# Designing a minibinder for a Flavobacterium DUF4296 domain-containing protein

Target, a DUF4296 domain-containing protein from Flavobacterium: MKTIMSFLFVLVLSISSYAQEKNITPQNKLQADIKNGTVTLYVLSGIVSSATPADKGFLEKYNVKYHDFGCVIPENIDYYREYNLLVLQYLKKKFGTKWEKDVRKNILGSKEWKTKK

Starting minibinder: SEELRRFKELIRELKKAKSKEERRELFRKLWRKYGGFKVPEKVKKQLKERFGLEDEVEEVNKIKNEEELLKRVDSVDWDDFIKFLEEAAEALQ

Here is the predicted structure of the unmutated complex.
């Protein structure tokens, strides 16, 4: 009860501070996410969910999550696109290319990844 | 400060949400807009030092998905929550 109020207070205050995090580079975010086990691939799927049966195996095997913006354009979409490309480079370096068949096809940066291999 | 100004603005937006569905949609949009939630280190220090809320910081950082967040939104007494936020804003001035 009080714990839920305090939880939501922490969350709301954090949101209020996010504009000040514009200076965190995608590289620094990835470094921290690797350390914390919170590496994420960002998706802008629009109206229809892009979830696939492979998602559970992908998370279990590579410890990478998905975050779907849905129809809500993020404040800095280029930031997340660049971050995703770094995640894919990280996956290639650490696991080779086997993950490519399991990753969702519509992550931010997928077009850029295919053309710059 | 700009952070306090944004906090007060967000309180005003939260007060406009009169129904369960409005409250859920507000938090769903915020979750999606900011790529999920992770407590910034600056805010974590402030919460620990001023409010003793390091356990709650850990709980926010553990949120895995939208549904987990929305269950918490559904469970809170909204009027008490708004009062809590307003008191916190005064304390932060």
């Amino acid at each position: 009860m009080k714990t839920i109020m305090s939880f939501l207070f922490v969350l709301v205050l954090s949101i209020s501070s996010y504009a000040q995090e514009k200076n965190i580079t995608p590289q620094n975010k990835l470094q921290a996410d690797i350390k914390n086990g919170t590496v994420t691939l960002y998706v802008l799927s629009g109206i229809v969910s892009s979830a696939t049966p492979a998602d559970k195996g992908f998370l279990e095997k590579y410890n990478v999550k998905y975050h779907d913006f849905g129809c809500v354009i993020p404040e800095n979409i280029d930031y997340y696109r660049e971050y995703n490309l770094l995640v894919l480079q990280y996956l290639k370096k650490k696991f080779g290319t086997k993950w490519e068949k399991d990753v969702r096809k519509n992550i931010l940066g997928s077009k850029e990844w295919k053309t710059k291999k | 400060s700009e952070e306090l100004r944004r906090f007060k603005e967000l309180i005003r937006e939260l007060k406009k949400a009169k129904s369960k569905e409005e409250r859920r949609e507000l938090f769903r949009k915020l979750w999606r807009k900011y790529g999920g939630f992770k407590v910034p280190e600056k805010v974590k220090k402030q919460l620990k030092e001023r409010f003793g809320l390091e356990d709650e910081v850990e709980e926010v950082n553990k949120i895995k998905n939208e549904e987990e967040l929305l269950k918490r939104v559904d469970s809170v007494d909204w009027d008490d929550f708004i009062k809590f936020l307003e008191e916190a804003a005064e304390a932060l001035q």

Every structure and outcome here is a computed prediction, not a laboratory measurement.

## p.Arg72Lys and p.Val76Ile

Q: What do two conservative replacements, in the binder's helix 5 and the following loop, achieve?

A: They are predicted to be neutral. The starting design has no reliable binding pose, whereas this mutant sets Lys72 against target Phe7 and Ile76 against target Ile4, Met5 and Leu8. These contacts bring no clear gain, so the starting design remains the incumbent, the design to beat.

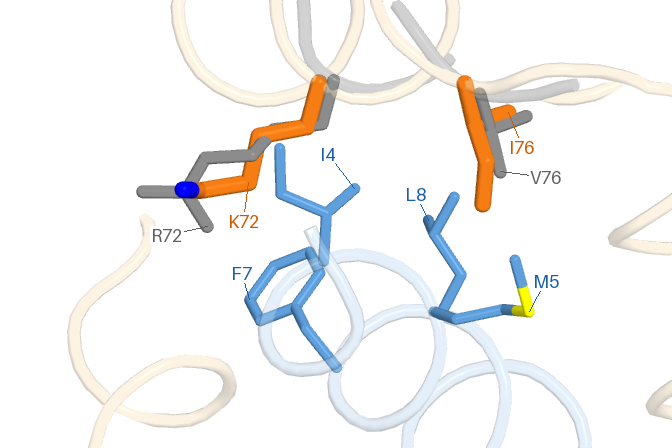
p.Val76Ile and p.Arg72Lys near target Ile4, Met5, Phe7 and Leu8, with old side chains gray, new ones orange and target residues blue. Dashes in these pictures mark polar contacts in a single prediction; only those that persist from model to model count as bonds in the text.

## p.Lys33Phe and p.Val76Trp

Q: How do aromatic rings fare in helix 2 and at loop position 76?

A: The mutant underperforms in silico and is dropped. Neither it nor the incumbent docks convincingly, so contacts cannot explain the difference.

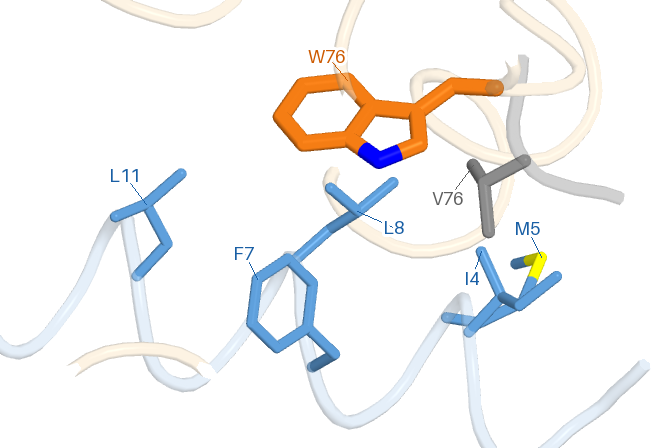
p.Val76Trp with target Ile4, Met5, Phe7, Leu8 and Leu11.

## p.Arg32Tyr, p.Phe37Asp and p.Val76Glu

Q: Suppose helix 2 gains a tyrosine and two greasy loop residues become acids?

A: The calculation disfavors this, and the incumbent stays. The pose is still uncertain. Losing hydrophobic surface may hurt, but no single replacement can be blamed.

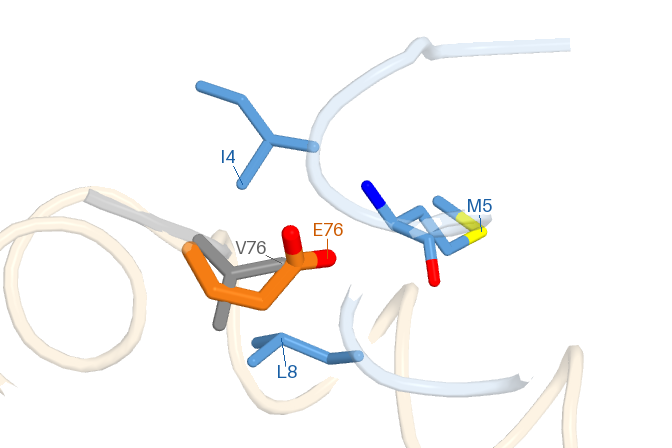
p.Val76Glu near target Ile4, Met5 and Leu8, with the old binder laid onto the new pose.

## p.Phe7Asp and p.Glu56Met

Q: What happens when an N-terminal loop residue gains a charge and helix 4 loses one?

A: The pair is predicted to stabilize the complex and becomes the incumbent. A defined pose emerges, with Asp7 hydrogen-bonded to target Ser16 and Met56 lying across target Thr3, Ser6, Phe7 and Val10. Flexible, uncharged methionine plausibly suits this largely greasy face of the target's N-terminal helix better than glutamate, though either replacement could drive the gain.

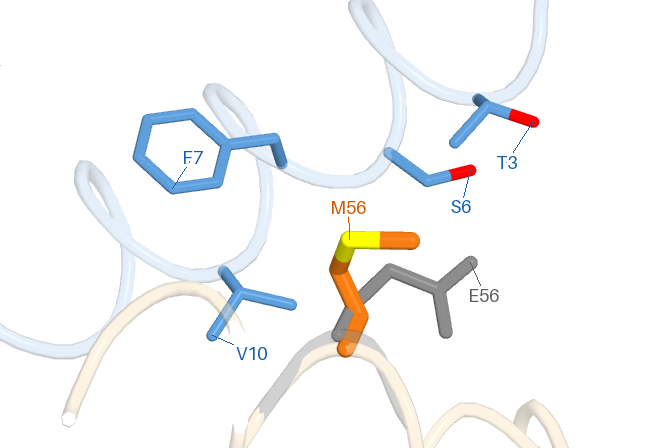
p.Glu56Met near target Thr3, Ser6, Phe7 and Val10, with the old binder laid onto the new pose.

## p.Gly36Ser and p.Lys42Gln

Q: What about small polar changes in helix 3 and the loop before it?

A: They are expected to reduce affinity sharply and are discarded. Gly36 only grazed target Tyr18 and Val72, and Lys42 target Ser17 and Thr38, yet the pose becomes unreliable. Such light contacts explain little; perhaps the loop needs glycine's backbone freedom.

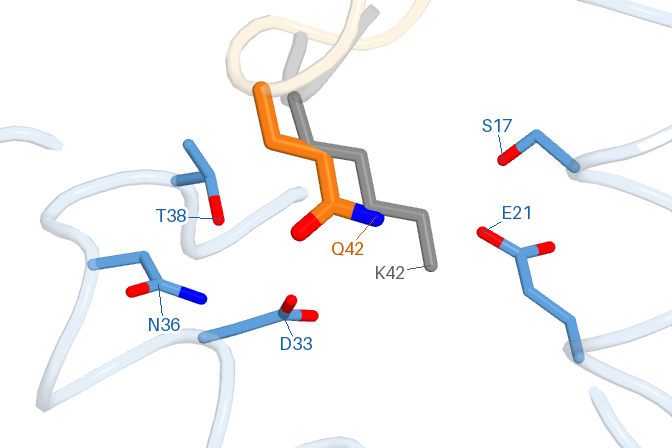
p.Lys42Gln near target Ser17, Asp33 and Thr38, with the mutant laid onto the earlier pose.

## p.Glu59Thr and p.Leu92Asn

Q: How does the binder respond to short polar side chains in helices 4 and 6?

A: It underperforms badly in silico, so the incumbent holds. Glu59 rested on target Phe7 and Leu92 on target Leu13; the mutant has no dependable pose. Threonine has less reach, asparagine is a poor partner for leucine, and both favor helices less than the residues they replace.

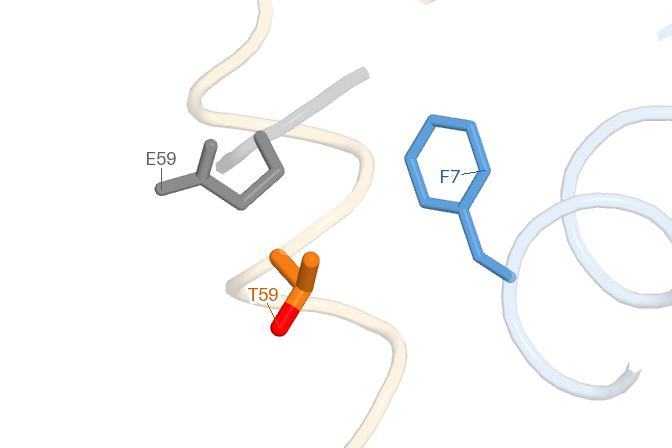
p.Glu59Thr beside target Phe7.

## p.Glu41Ser and p.Phe84Met

Q: What follows from shortening an acid in helix 3 and removing a ring from helix 6?

A: The pair is predicted to be strongly deleterious and is not kept. Glu41 touched target Thr38 and formed a salt bridge with target Lys65, while Phe84 met target Phe9. Serine cannot supply the charge, nor methionine the aromatic face, and either loss might explain why docking becomes uncertain.

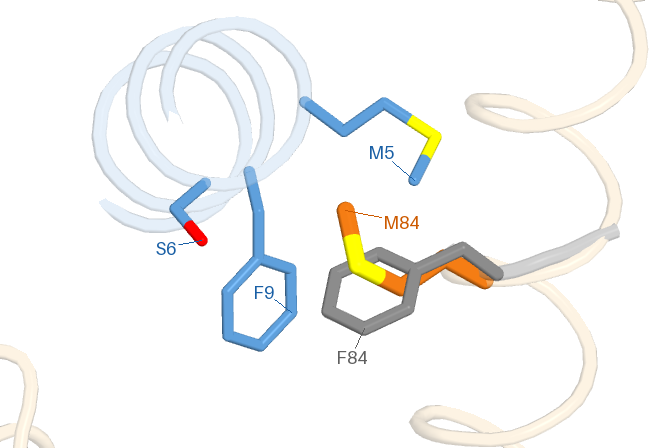
p.Phe84Met near target Met5, Ser6 and Phe9, with the mutant laid onto the earlier pose.

## p.Trp31Tyr and p.Lys42Gly

Q: Suppose helix 2 takes a smaller ring and helix 3 loses a side chain altogether?

A: The calculation strongly favors this mutant, making it the incumbent. Tyr31 settles against target Val72, which tryptophan only brushed. Gly42 keeps a faint touch on target Thr38 but leaves target Ser17. Elsewhere, Lys45 reaches target Thr38 and Asp80 target Met5, while Glu41 loses its salt bridge and Leu53 leaves target Ser6. Less bulk may let the binder seat better, although the credit cannot be divided.

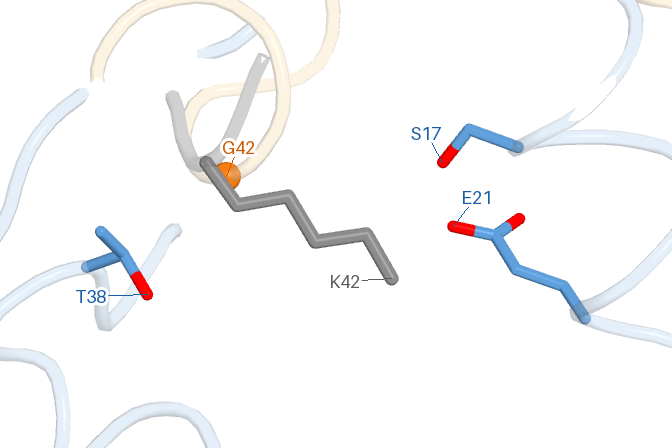
p.Lys42Gly with target Ser17, Glu21 and Thr38.

## p.Arg6Phe, p.Lys8Arg and p.Asn61Asp

Q: What comes of an aromatic in the N-terminal loop, alongside modest changes in helices 1 and 4?

A: The trio is expected to enhance affinity and is carried forward. Arg6 hydrogen-bonded to target Gln20; Phe6 instead nestles among target Phe9, Val12 and Leu13. Asp7 now bonds to target Ser16 through its backbone and leans on that serine and target Ala19. Lys33 moves away from the like charge of target Lys22, and Val43 leaves target Leu13. Positions 8 and 61 make no lasting contact before or after, so covering the greasy patch is the likeliest, though unproven, cause.

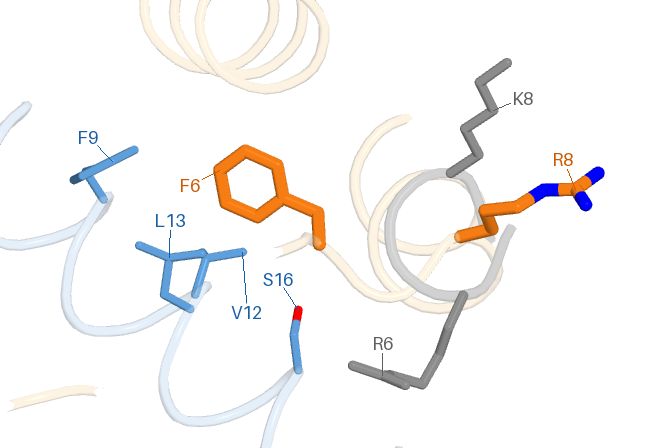
p.Arg6Phe and p.Lys8Arg near target Phe9, Val12, Leu13 and Ser16, with the old binder laid onto the new pose.

## p.Gly35Phe and p.Leu47Ala

Q: What if bulk is added to the loop after helix 2 and removed from helix 3?

A: This is predicted to destabilize the complex severely, and the incumbent stands. Gly35 skimmed target Phe69, Val72, Ile73 and Pro74, and Leu47 covered target Val10. No trustworthy pose remains. A ring may crowd that target loop, while alanine probably leaves the valine poorly covered.

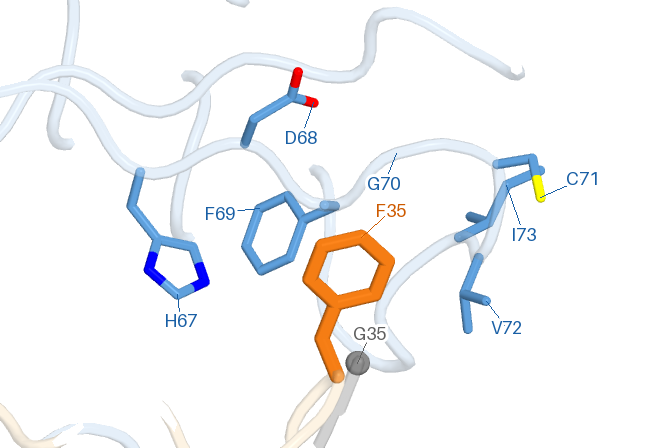
p.Gly35Phe with target Phe69, Val72, Ile73 and neighboring residues.

## p.Glu2Lys and p.Val39Tyr

Q: How do a charge reversal and a larger side chain, both in loops, work out?

A: They are heavily disfavored by the calculation and left behind. Glu2 lay at the fringe of target Ala32 and Asn36, and Val39 lightly met target Val10, Ser14 and His67. The mutant cannot be placed reliably. Tyrosine may not fit, since light contact need not mean spare room.

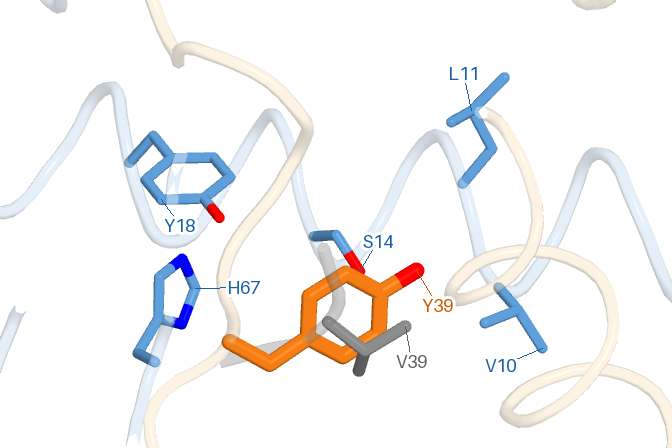
p.Val39Tyr near target Val10, Ser14 and His67, with the mutant laid onto the earlier pose.

## p.Glu3Arg and p.Gly42Asp

Q: What happens with a base near the N-terminus and an acid in helix 3?

A: The mutant outperforms the incumbent in silico and replaces it. Position 3 has no persistent target contact either way. Asp42 sits more fully against target Thr38 than glycine did, while Glu41 leaves that threonine and Arg5 gains target Gln20. Asp42 also approaches target Asp33, a potentially repulsive pairing, so the contacts explain the gain only partly.

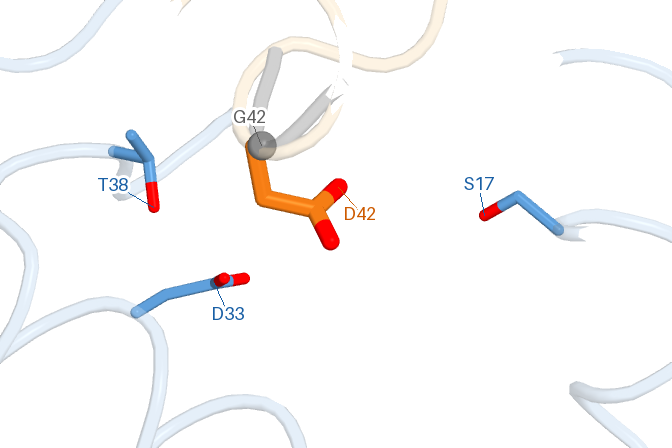
p.Gly42Asp with target Ser17, Asp33 and Thr38.

## p.Arg5Ile, p.Phe81Leu and p.Leu92Met

Q: What do three aliphatic replacements do in the N-terminal loop and helix 6?

A: A large reduction in affinity is expected, so none is kept. Arg5 lay along target Gln20, Phe81 spanned target Met5, Leu8 and Val12, and Leu92 met target Phe9. The pose is now unresolved. Helix 6 stays hydrophobic, so shape may matter there, though losing the arginine could also be responsible.

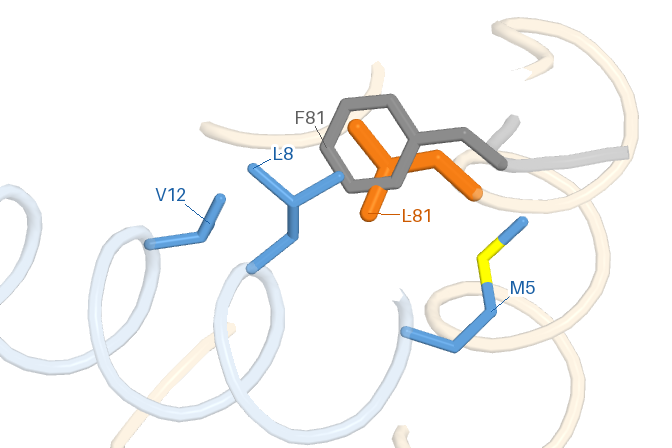
p.Phe81Leu near target Met5, Leu8 and Val12, with the mutant laid onto the earlier pose.

## p.Phe6Arg and p.Met56Glu

Q: What if loop position 6 and helix position 56 regain their original charges?

A: The reversion is predicted to be highly deleterious, and the incumbent is unchanged. Phe6 covered target Phe9, Val12 and Leu13, and Met56 covered target Thr3, Ser6, Phe7 and Val10. With charges at both positions, no credible pose is found, consistent with these patches preferring nonpolar partners.

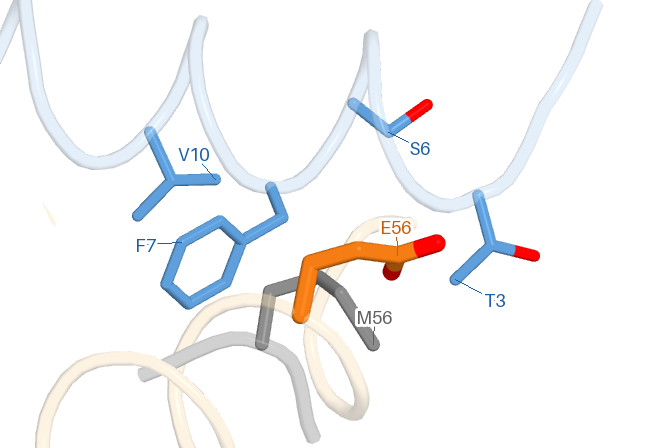
p.Met56Glu with target Thr3, Ser6, Phe7 and Val10.

## p.Asp7Phe and p.Asp80Glu

Q: How does restoring phenylalanine at loop position 7 fare with a longer acid in helix 6?

A: The mutant underperforms by a wide margin in silico and is set aside. Phe7 contacts target Phe9, Val12, Leu13 and Ser16, giving up Asp7's backbone bond to that serine and its contact with target Ala19. Glu80 forms a salt bridge with target Lys2, where Asp80 merely grazed target Met5. However, Leu4, Arg5 and Phe6 lose target Leu13, Gln20 and Phe9 respectively, as Glu2 and Arg3 find new contacts. The new ring seems to displace its neighbors into a poorer arrangement.

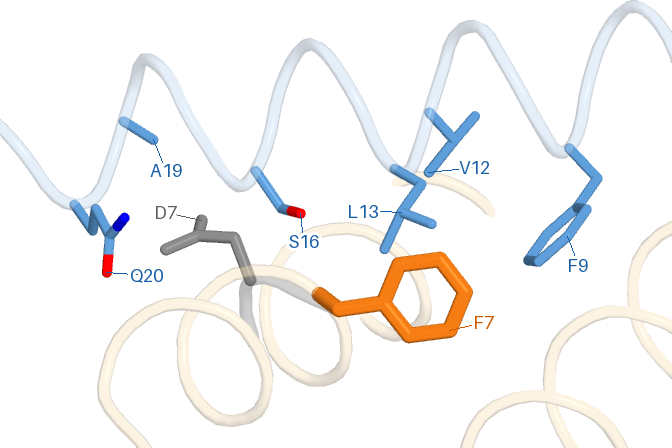
p.Asp7Phe with target Phe9, Val12, Leu13, Ser16, Ala19 and Gln20.

## p.Asp7Phe and p.Met56Glu

Q: And if that phenylalanine is paired with glutamate in helix 4?

A: This is predicted to destabilize the complex greatly and is not adopted. Phe7 takes the same patch, and Leu4, Arg5 and Phe6 lose the same contacts, with Phe6 shifting to target Ser16 and Gln20. Glu56 retains target Ser6 and Phe7 but misses target Thr3 and Val10. The recurring loop rearrangement implicates the binder's Phe7, although neither replacement is tested alone.

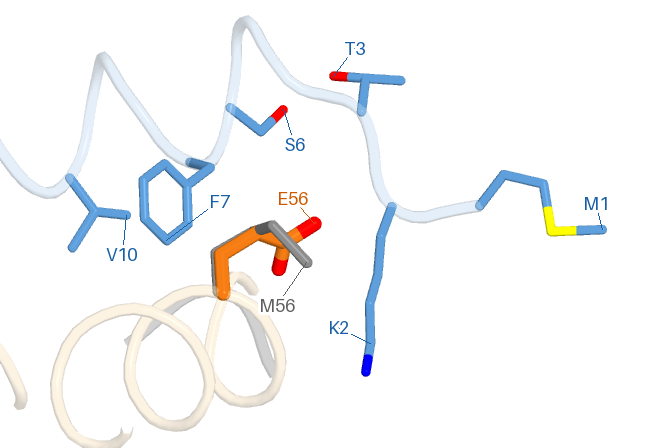
p.Met56Glu with target Met1, Lys2, Thr3, Ser6, Phe7 and Val10.

## p.Gly35Asp, p.Glu59His and p.Leu85Ala

Q: What results from an acid at loop position 35, histidine in helix 4 and alanine in helix 6?

A: The calculation strongly disfavors them, leaving the incumbent in place. Gly35 bordered target Phe69 and Val72 to Pro74, Glu59 rested on target Phe7, and Leu85 on target Val12. Docking becomes doubtful. As with phenylalanine, a side chain at 35 may not fit, but the other replacements could equally disturb the grip on the target helix.

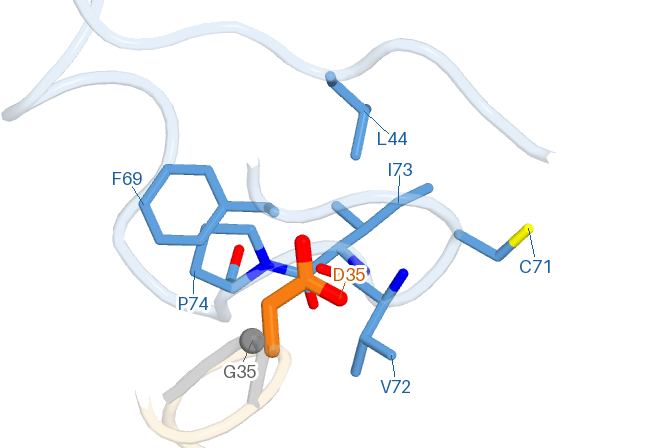
p.Gly35Asp near target Phe69, Val72, Ile73 and Pro74, with the mutant laid onto the earlier pose.

## p.Gly36Val, p.Lys45His and p.Val76Ile

Q: What about beta-branched replacements in two loops, with histidine in helix 3?

A: They are expected to reduce affinity markedly and are rejected. Gly36 brushed target Tyr18 and Val72, Lys45 touched target Thr38 and hydrogen-bonded to target Asn36's backbone, and Val76 met target Ile4, Met5 and Leu8. The pose is no longer dependable. Ile76 appeared earlier in a neutral mutant, albeit in another background, so suspicion falls more on the lost glycine or histidine's shorter reach.

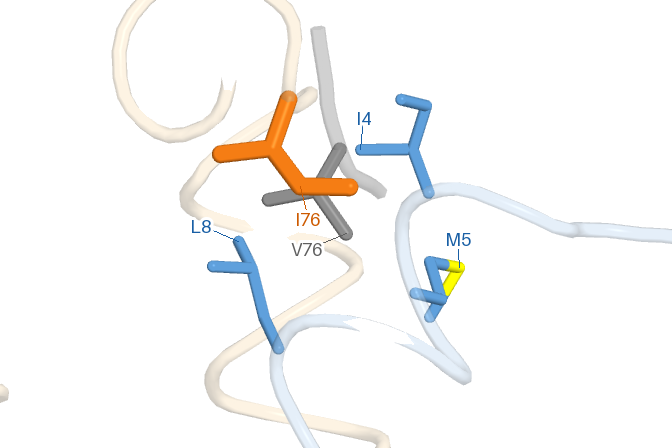
p.Val76Ile with target Ile4, Met5 and Leu8.

## p.Arg32Ala and p.Pro40Ser

Q: What happens when helix 2 loses an arginine and the following loop its proline?

A: The pair is predicted to be severely deleterious, so the incumbent remains. Arg32 just reached target Val72, Ile73 and Pro74, while Pro40 sat against target Ser14 and Tyr18. The mutant lacks a convincing pose. Serine may loosen the loop and offers tyrosine less nonpolar surface, though the arginine could matter too.

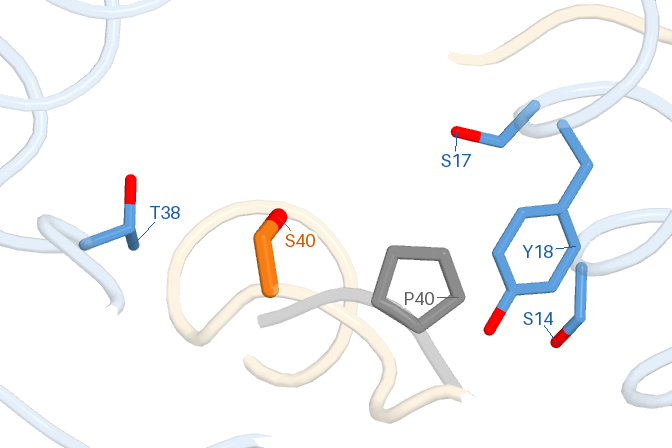
p.Pro40Ser near target Ser14 and Tyr18, with the mutant laid onto the earlier pose.

## What the predictions favor

The best design is the p.Glu3Arg and p.Gly42Asp mutant, which also carries p.Arg6Phe, p.Phe7Asp, p.Lys8Arg, p.Trp31Tyr, p.Glu56Met and p.Asn61Asp. It far outperforms the start in silico, with a confidently modelled interface.

Final minibinder: SERLRFDRELIRELKKAKSKEERRELFRKLYRKYGGFKVPEDVKKQLKERFGLEDMVEEVDKIKNEEELLKRVDSVDWDDFIKFLEEAAEALQ

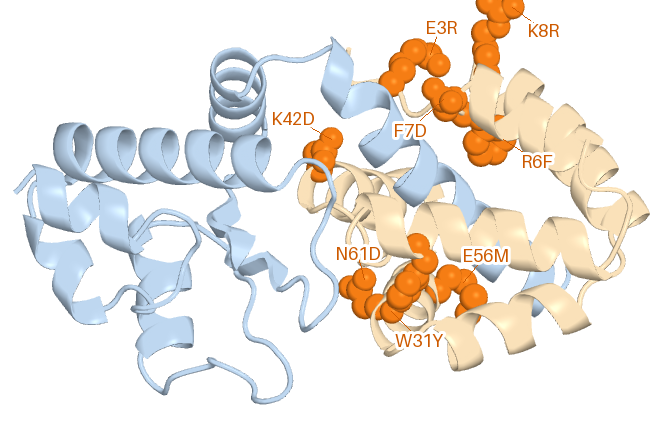
The final complex, with the target pale blue, the binder pale orange and side chains that differ from the start as orange spheres.

The predictions favor a hydrophobic sleeve around the target's N-terminal helix. The binder's Met56, Val60 and Leu47 cover the face bearing target Phe7 and Val10. Its Phe6, Val76, Phe81, Phe84, Leu85 and Leu92 cover target Met5, Leu8, Phe9 and Val12, while its Phe27, Tyr34 and Phe37 surround target Ile15.

At the edges, the calculation prefers Asp7 by target Ser16, Tyr31 on target Val72, Glu41 paired with target Lys65, Lys45 reaching target Asn36, and a small residue at 42 beside target Thr38. It also favors keeping the binder's Gly35, Gly36, Val39 and Pro40.

Because replacements always came in groups, each preference is an inference. The predictions argue against charges at binder positions 6 and 56, a ring at 7, added bulk in the loop after helix 2, and trimming the side chains that hold the target helix.